Mutating a minibinder against a Synergistota thioesterase

The target is a thioesterase superfamily protein from the bacterial phylum Synergistota, or possibly one domain of it.

Target sequence: MLNIGEFLSPGIFSDVKLTVKEEDTVGNFSPRLEQLLSTAACVKAFIKAATEATDHHLPDGHLTVGRSISIDHEAPSYLGTTVTFRAKLTRIEGNKLFYELSAWDHQGIIATGTHVRAVVKWEILMNKARERAFSEERGV

The site is a patch of β-strands bearing D15, R86, K88 and W104, together with the loop from D105 to I109. A 67-residue minibinder faces it, mainly with its second and third helices.

Starting binder sequence: SSSFEEILAKARRLFAEIRREYPDGEEAEEAIAEAFEELMDEFPGEDPSTVNRAFRAALEEYREERQ

This is the structural model for those sequences.
């Protein structure tokens, strides 16, 4: 097993800035919310911040995959607002990376949350995915 | 004194700098968002909600002074 503590330290983080555009609002499935930043866009931005914070430190052939994400919306963000999304690595447990999520604009916090990613070998992950997809045990 | 008071004092200093750089208040939004970022960086062990409360208190003062 890879010793992840040799490559990553709790406290590292990355920020992603997003100016809310129409494409960032289309994840809302209610016409009355079409001018507001979507939960889906927040998830995308937080995942980008998390992977940018950690993945480039990992040795070749290793990367992270998402395990869970939780977001609490504190305030809405209107079309054209610039939002900063931060993911900070706070804990490493085995191959799991635990992130604290925060997002803010010029009015303060708009969202907080948590995220868990697992460090994996690309080849092993892909072999398992192919096995699930093409196993005879799934076919009848 | 509490961590809230320390964060508030720092936030007030940041807004004083913004007032000097943007004396008419126009186009200050990015600088204000960067002030929040600086607070998060300087108080990394603090609950983000505490940082947010202090930031918003200082922001209210800043906005009232410009009226």

All structures and outcomes here are computed by prediction, and none is measured in an experiment. Each design is made from the best one so far, called the reference, and compared with it. At first the reference is the starting binder, and every mutation is in the binder.

Relative to the reference, P48→G with R56→L greatly weakens the predicted association with the target. In the reference, P48 grazes target S102 and I109, and R56 hydrogen-bonds to the backbone of target Q107. The variant cannot be placed reliably on the target. Leucine has no side-chain donor for that bond and glycine may loosen helix 3, so either mutation could be responsible.

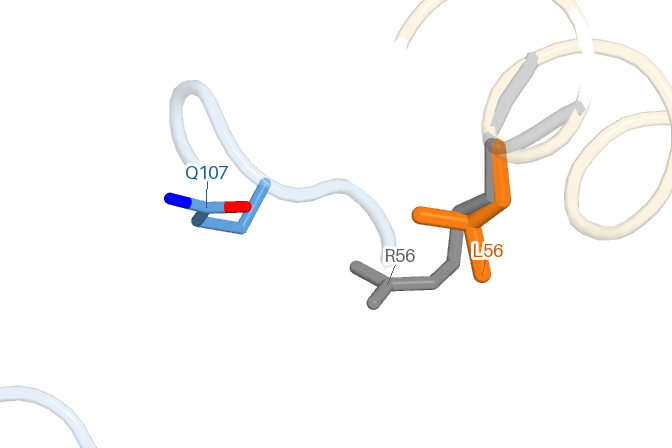
R56→L near target Q107, with the variant laid onto the reference pose, the old side chain gray, the new one orange and target residues blue. These views use one predicted model apiece and draw its polar contacts as dashes; some don't hold up in repeat predictions, and the text doesn't count them.

The F55→Y variant is predicted to bind less strongly. The F55 ring in helix 3 lies against target H106, Q107 and G108. Tyrosine keeps the ring and adds a hydroxyl, which may be awkward to accommodate in these particular surroundings, but the variant's position is too uncertain to show why it suffers.

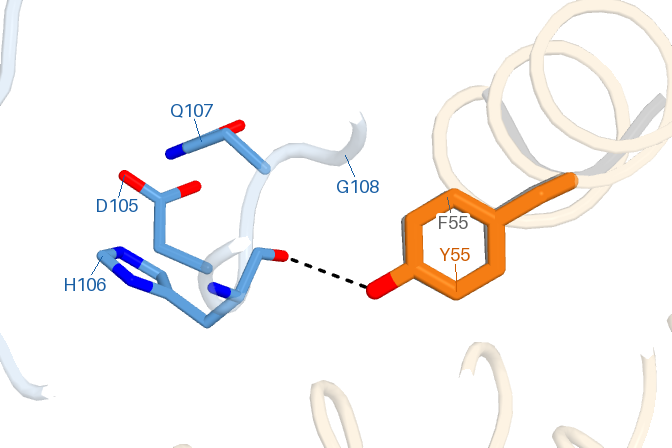
F55→Y beside target D105, H106, Q107 and G108.

Together, F55→L and L59→I render the binder much less sticky toward the target in the prediction, and no dependable binding arrangement emerges. Leucine lacks the flat face that F55 presents to the target loop. L59 only brushes target H106 and Q107, but β-branched isoleucine suits a helix less well, so both mutations may contribute.

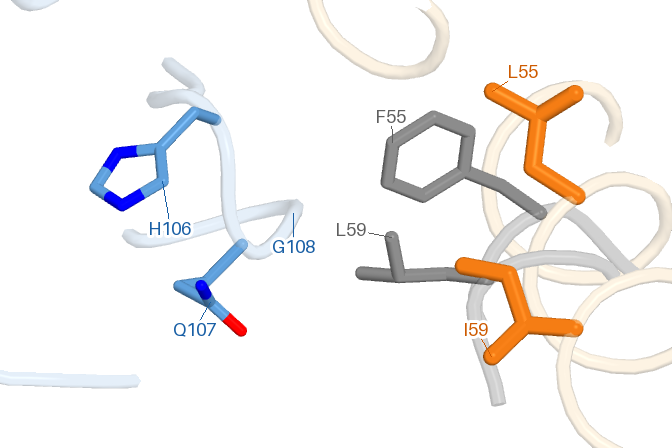
F55→L and L59→I beside target H106, Q107 and G108.

Following M40→E and P44→W, the binder is expected to hold the target far less tightly. M40 in helix 2 lightly touches target R86 and S102, while P44, in the following loop, makes a backbone hydrogen bond to target K88. The variant finds no settled position. A charge at 40 may be costly to bury, or tryptophan may be too bulky for the loop.

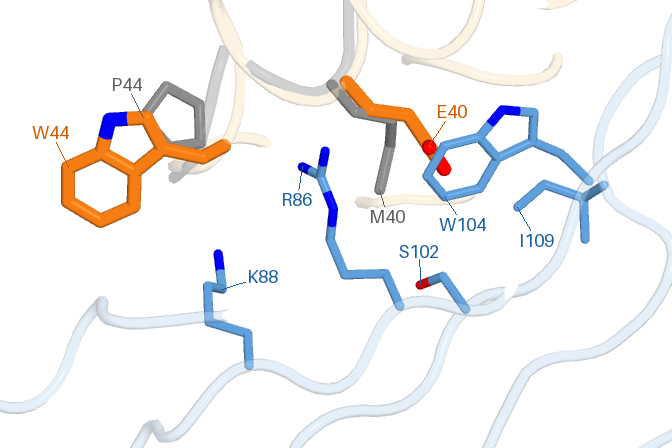
M40→E and P44→W, laid onto the reference pose, near target R86, K88, S102, W104 and I109.

If we introduce F36→M and M40→D, we see much looser predicted binding, with no trustworthy placement. F36 in helix 2 rests against target W104, G108 and I109, a largely nonpolar surface. Methionine is still hydrophobic, whereas aspartate brings a charge close to this patch and favors helices poorly. An acid at 40 has now appeared in two weakened designs, though never alone.

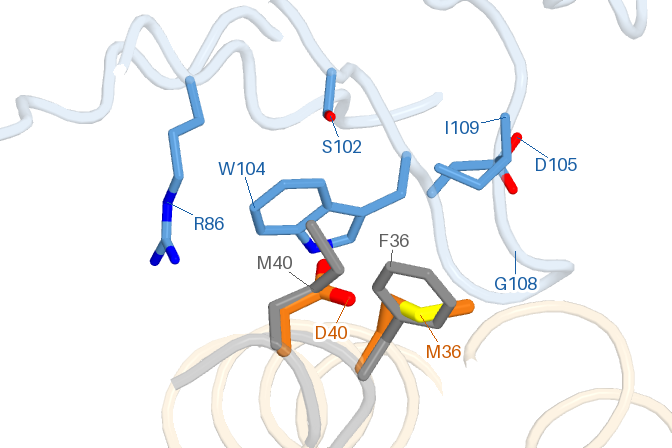
F36→M and M40→D, laid onto the reference pose, near target R86, W104, G108 and I109.

When introduced into this binder, E30→D has essentially no effect on predicted binding. E30 in helix 2 has no persistent partner on the target, and the shorter aspartate merely skims target T82. Keeping the same charge at the edge of the interface apparently changes little, and the mutation is not carried forward.

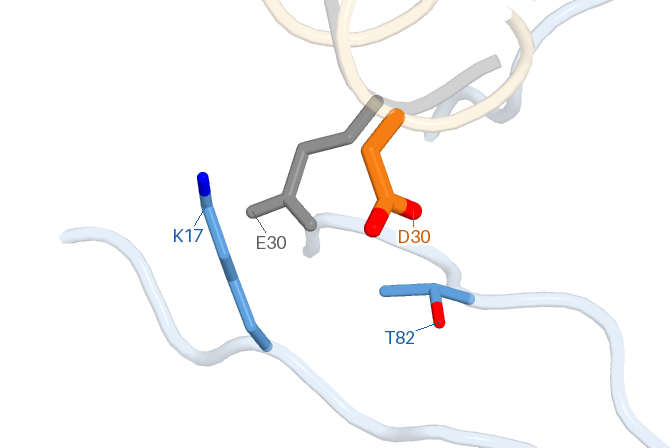
E30→D near target K17 and T82.

Compared with the reference, F55→I with R63→H sharply weakens the modelled association and leaves the binder's position unresolved. Isoleucine removes the ring lying along the target loop, and histidine may be too short to make the hydrogen bond from R63 in helix 3 to target Q107. The two effects cannot be separated.

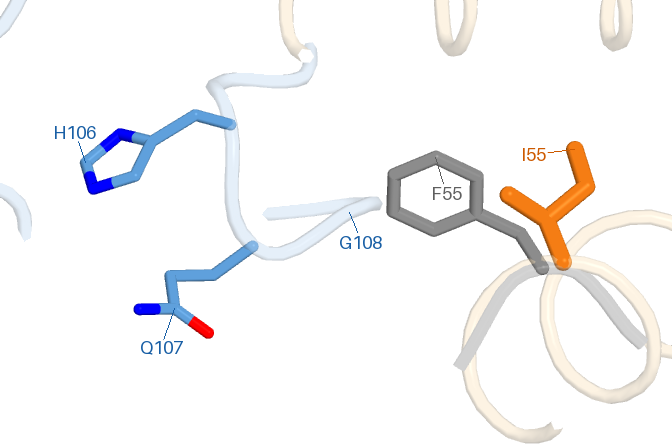
F55→I, laid onto the reference pose, beside target H106, Q107 and G108.

The F36→V variant probably binds far less strongly, according to the prediction. This mutation stands alone, so the loss belongs to position 36. Although the variant yields no reliable complex to inspect, valine is presumably too short to cover target W104, G108 and I109 as phenylalanine does. Hydrophobicity without reach seems insufficient.

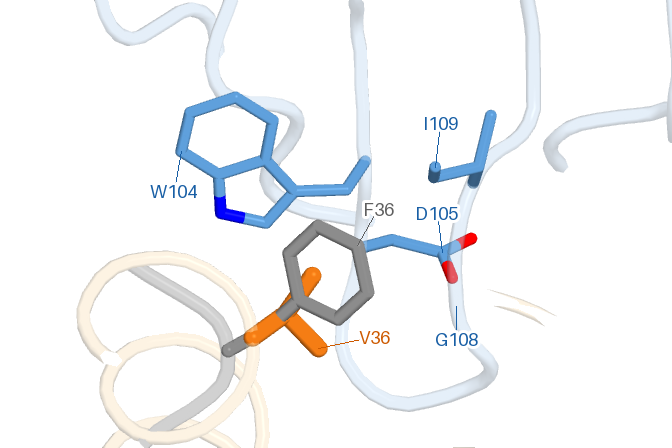
F36→V beside target W104, D105, G108 and I109.

E37→N makes the binder less sticky toward the target in the computed comparison, and its placement becomes doubtful. E37 in helix 2 sits near the like-charged target D15, so removing its charge might seem helpful. However, E37 also leans against target W104. The shorter asparagine may give up that contact, and it is a poorer helix former.

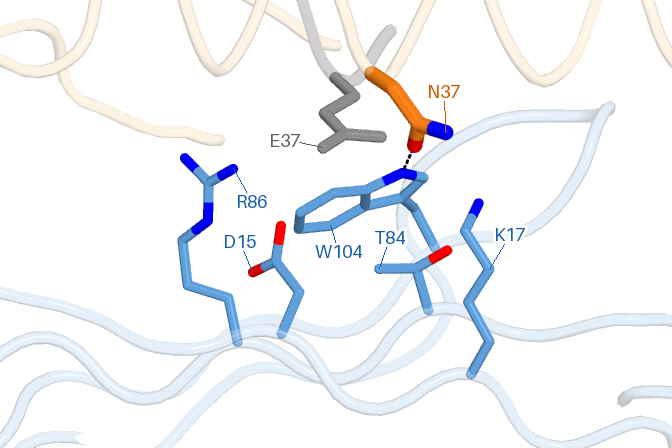
E37→N among target D15, K17, T84, R86 and W104.

After F55→Y and R63→L, the binder is expected to bind much less tightly, again without a well-defined complex. Leucine cannot supply the hydrogen bond from R63 to target Q107. Because the drop exceeds that from F55→Y alone in the same reference, losing the arginine probably adds a cost of its own.

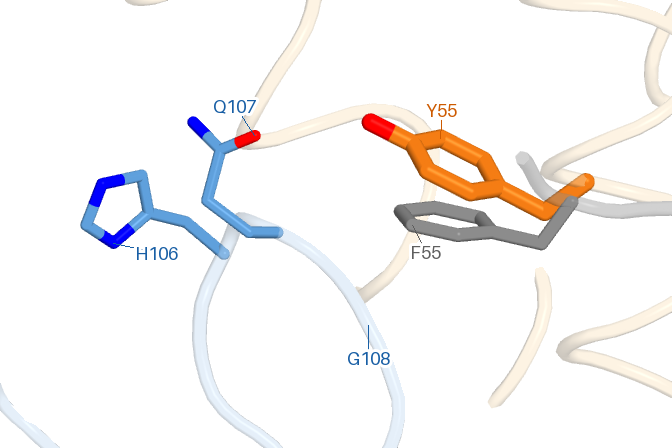
F55→Y beside target H106, Q107 and G108.

With N52→V, what we see is far looser predicted binding. N52 in helix 3 both nestles against target I109 and hydrogen-bonds to its backbone. Valine offers nonpolar contact but no side-chain hydrogen bond, and the variant has no convincing position on the target. The likely explanation is that this exposed backbone needs a polar partner.

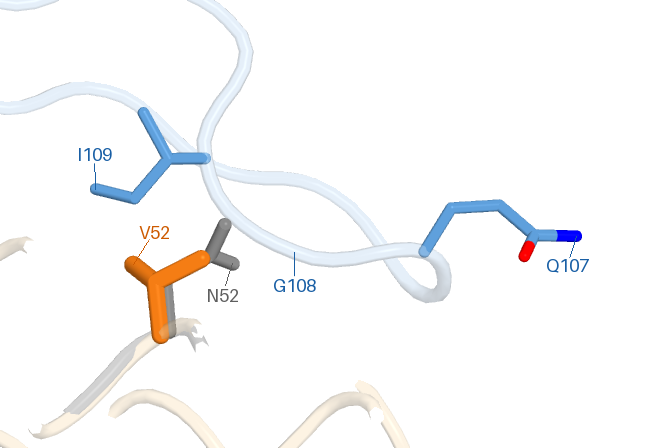
N52→V, laid onto the reference pose, near target Q107, G108 and I109.

Introduced together, A33→S and D41→N greatly improve predicted binding. Both lie in helix 2. A33 touches target H106 and makes a backbone hydrogen bond to target W104, and serine retains only the H106 contact. At 41, a salt bridge with target R86 becomes a neutral hydrogen bond, and binder E37 now forms a salt bridge with target K17. These contacts do not clearly explain so large a gain, and neither mutation can be credited alone. This design becomes the reference.

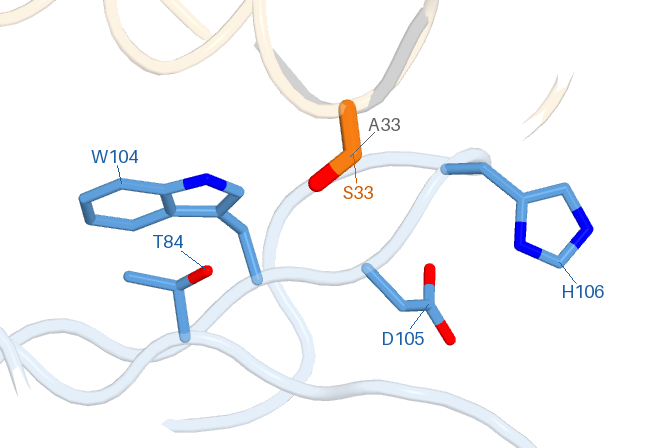
A33→S near target T84, W104, D105 and H106.

Relative to the new reference, I32→S strengthens the predicted association. I32 in helix 2 lies against target H106. Serine keeps that contact and adds a hydrogen bond to the H106 backbone, plausibly the source of the gain. Elsewhere, binder L59 settles against target Q107, while S33 loses touch with H106 and the E37 salt bridge to K17 disappears. The mutation is kept in the reference.

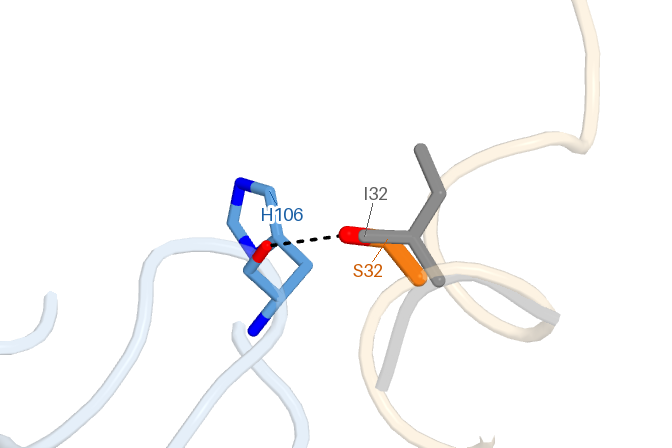
I32→S beside target H106.

The variant carrying F36→M and F55→Y is predicted to bind about as strongly as the reference. M36 still meets target W104 and I109, but not G108. Y55 preserves the ring's loop contacts and hydrogen-bonds to the backbone of target H106, while binder S32 loses its bond to that backbone, suggesting that one substitutes for the other. The S33 contact with H106 and the E37 salt bridge to K17 return. Tyrosine's effect thus seems to depend on its surroundings, and a long nonpolar chain can serve at 36, at least in this pairing. Neither mutation is retained.

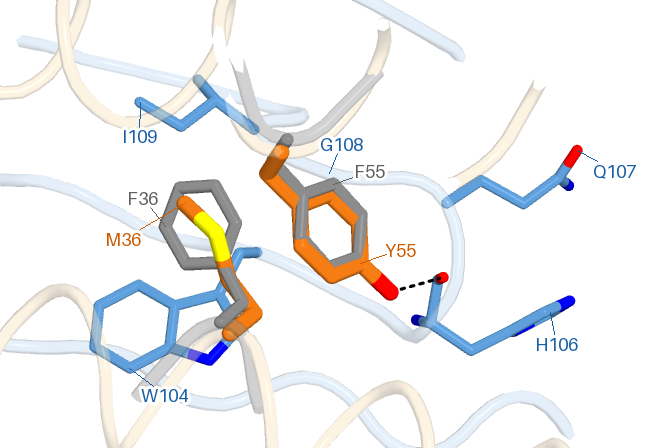
F36→M and F55→Y against target W104, H106, Q107, G108 and I109.

N41→V with F55→Y leaves the modelled binder far less sticky toward the target, with no secure placement. Valine cannot reproduce the hydrogen bond from N41 to target R86. That is a plausible cause, but tyrosine now appears without M36 and may share responsibility.

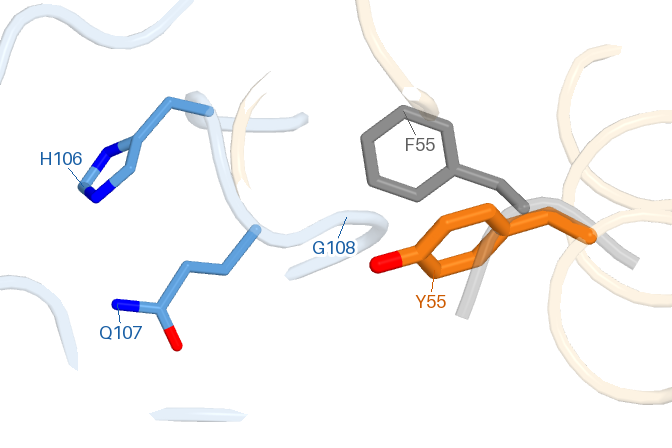
F55→Y near target H106, Q107 and G108.

Following N41→R and F55→Y, the binder is expected to bind much less tightly, and its position is uncertain. Arginine replaces a neutral hydrogen-bonding partner of target R86 with a long side chain of the same charge as R86. Repulsion is a reasonable inference, although the accompanying tyrosine again prevents a clean assignment.

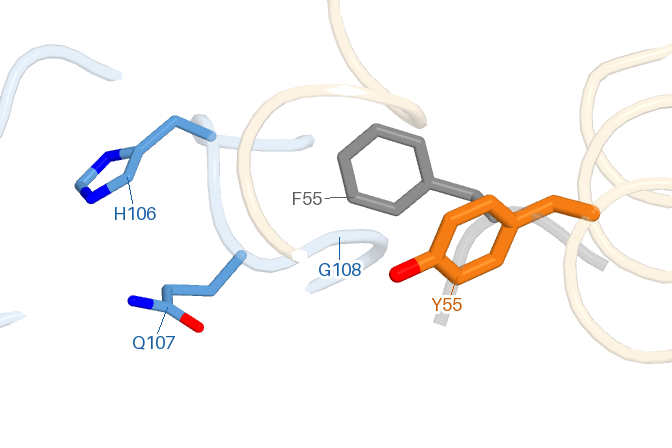
F55→Y alongside the target loop residues H106, Q107 and G108.

If we introduce P44→A and P48→I, we see tighter predicted binding. A44 gives up the backbone hydrogen bond to target K88 and only grazes it. Where P48 made glancing contact with target S102 and I109, isoleucine sits firmly against I109, and binder E37 regains its salt bridge with target K17. Better nonpolar contact at 48 is an attractive explanation, though neither mutation is tested alone. Both are carried forward.

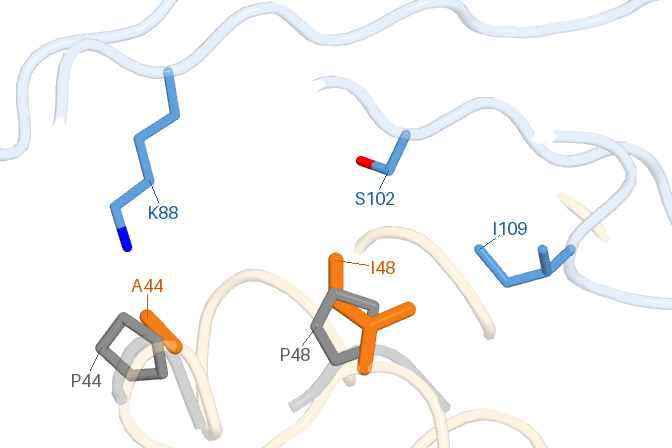
P44→A and P48→I near target K88, S102 and I109.

This last design is the best overall. It carries I32→S, A33→S, D41→N, P44→A and P48→I, has a confidently modelled interface, and is predicted to bind far better than the starting binder.

Final binder sequence: SSSFEEILAKARRLFAEIRREYPDGEEAEEASSEAFEELMNEFAGEDISTVNRAFRAALEEYREERQ

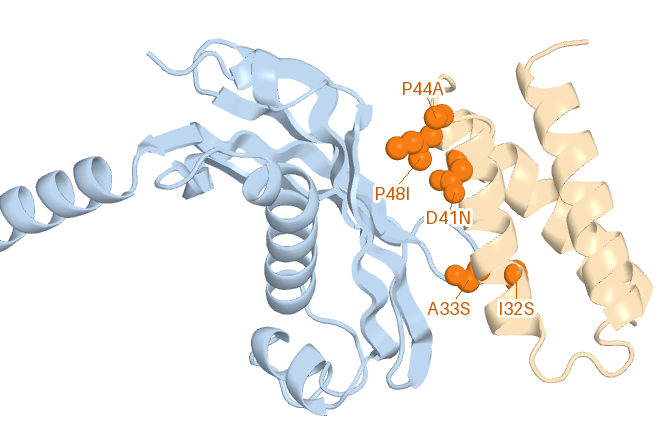
The whole final complex, with the target pale blue, the binder pale orange and side chains that differ from the start as orange spheres.

For this target, the predictions favor nonpolar cover over W104 and I109, combined with hydrogen bonds to the backbone of the H106 to I109 loop. The cover comes from a large hydrophobic side chain at binder position 36, supported by M40 against W104 and I48 against I109. An aromatic ring at 55 lies along the loop, with phenylalanine the safer choice and L59 nearby against Q107. The backbone partners are serine at 32 for H106, asparagine at 52 for I109 and arginine at 56 for Q107, while R63 also bonds to Q107. On the strands, the favored binder has glutamate at 37, reaching target W104 and K17, and asparagine at 41, facing target R86. That asparagine arrives together with S33, just as I48 arrives with A44, so these are best kept as pairs.

The clearest mutations to avoid are valine at 36 or 52 and asparagine at 37, each unfavorable alone. Tyrosine at 55 is tolerated only alongside M36 in an already improved binder. With less certainty, because they occur only in pairs, the predictions also disfavor aliphatic residues at 55, acids at 40, valine or arginine at 41, tryptophan at 44, glycine at 48, isoleucine at 59, and loss of the arginines at 56 and 63.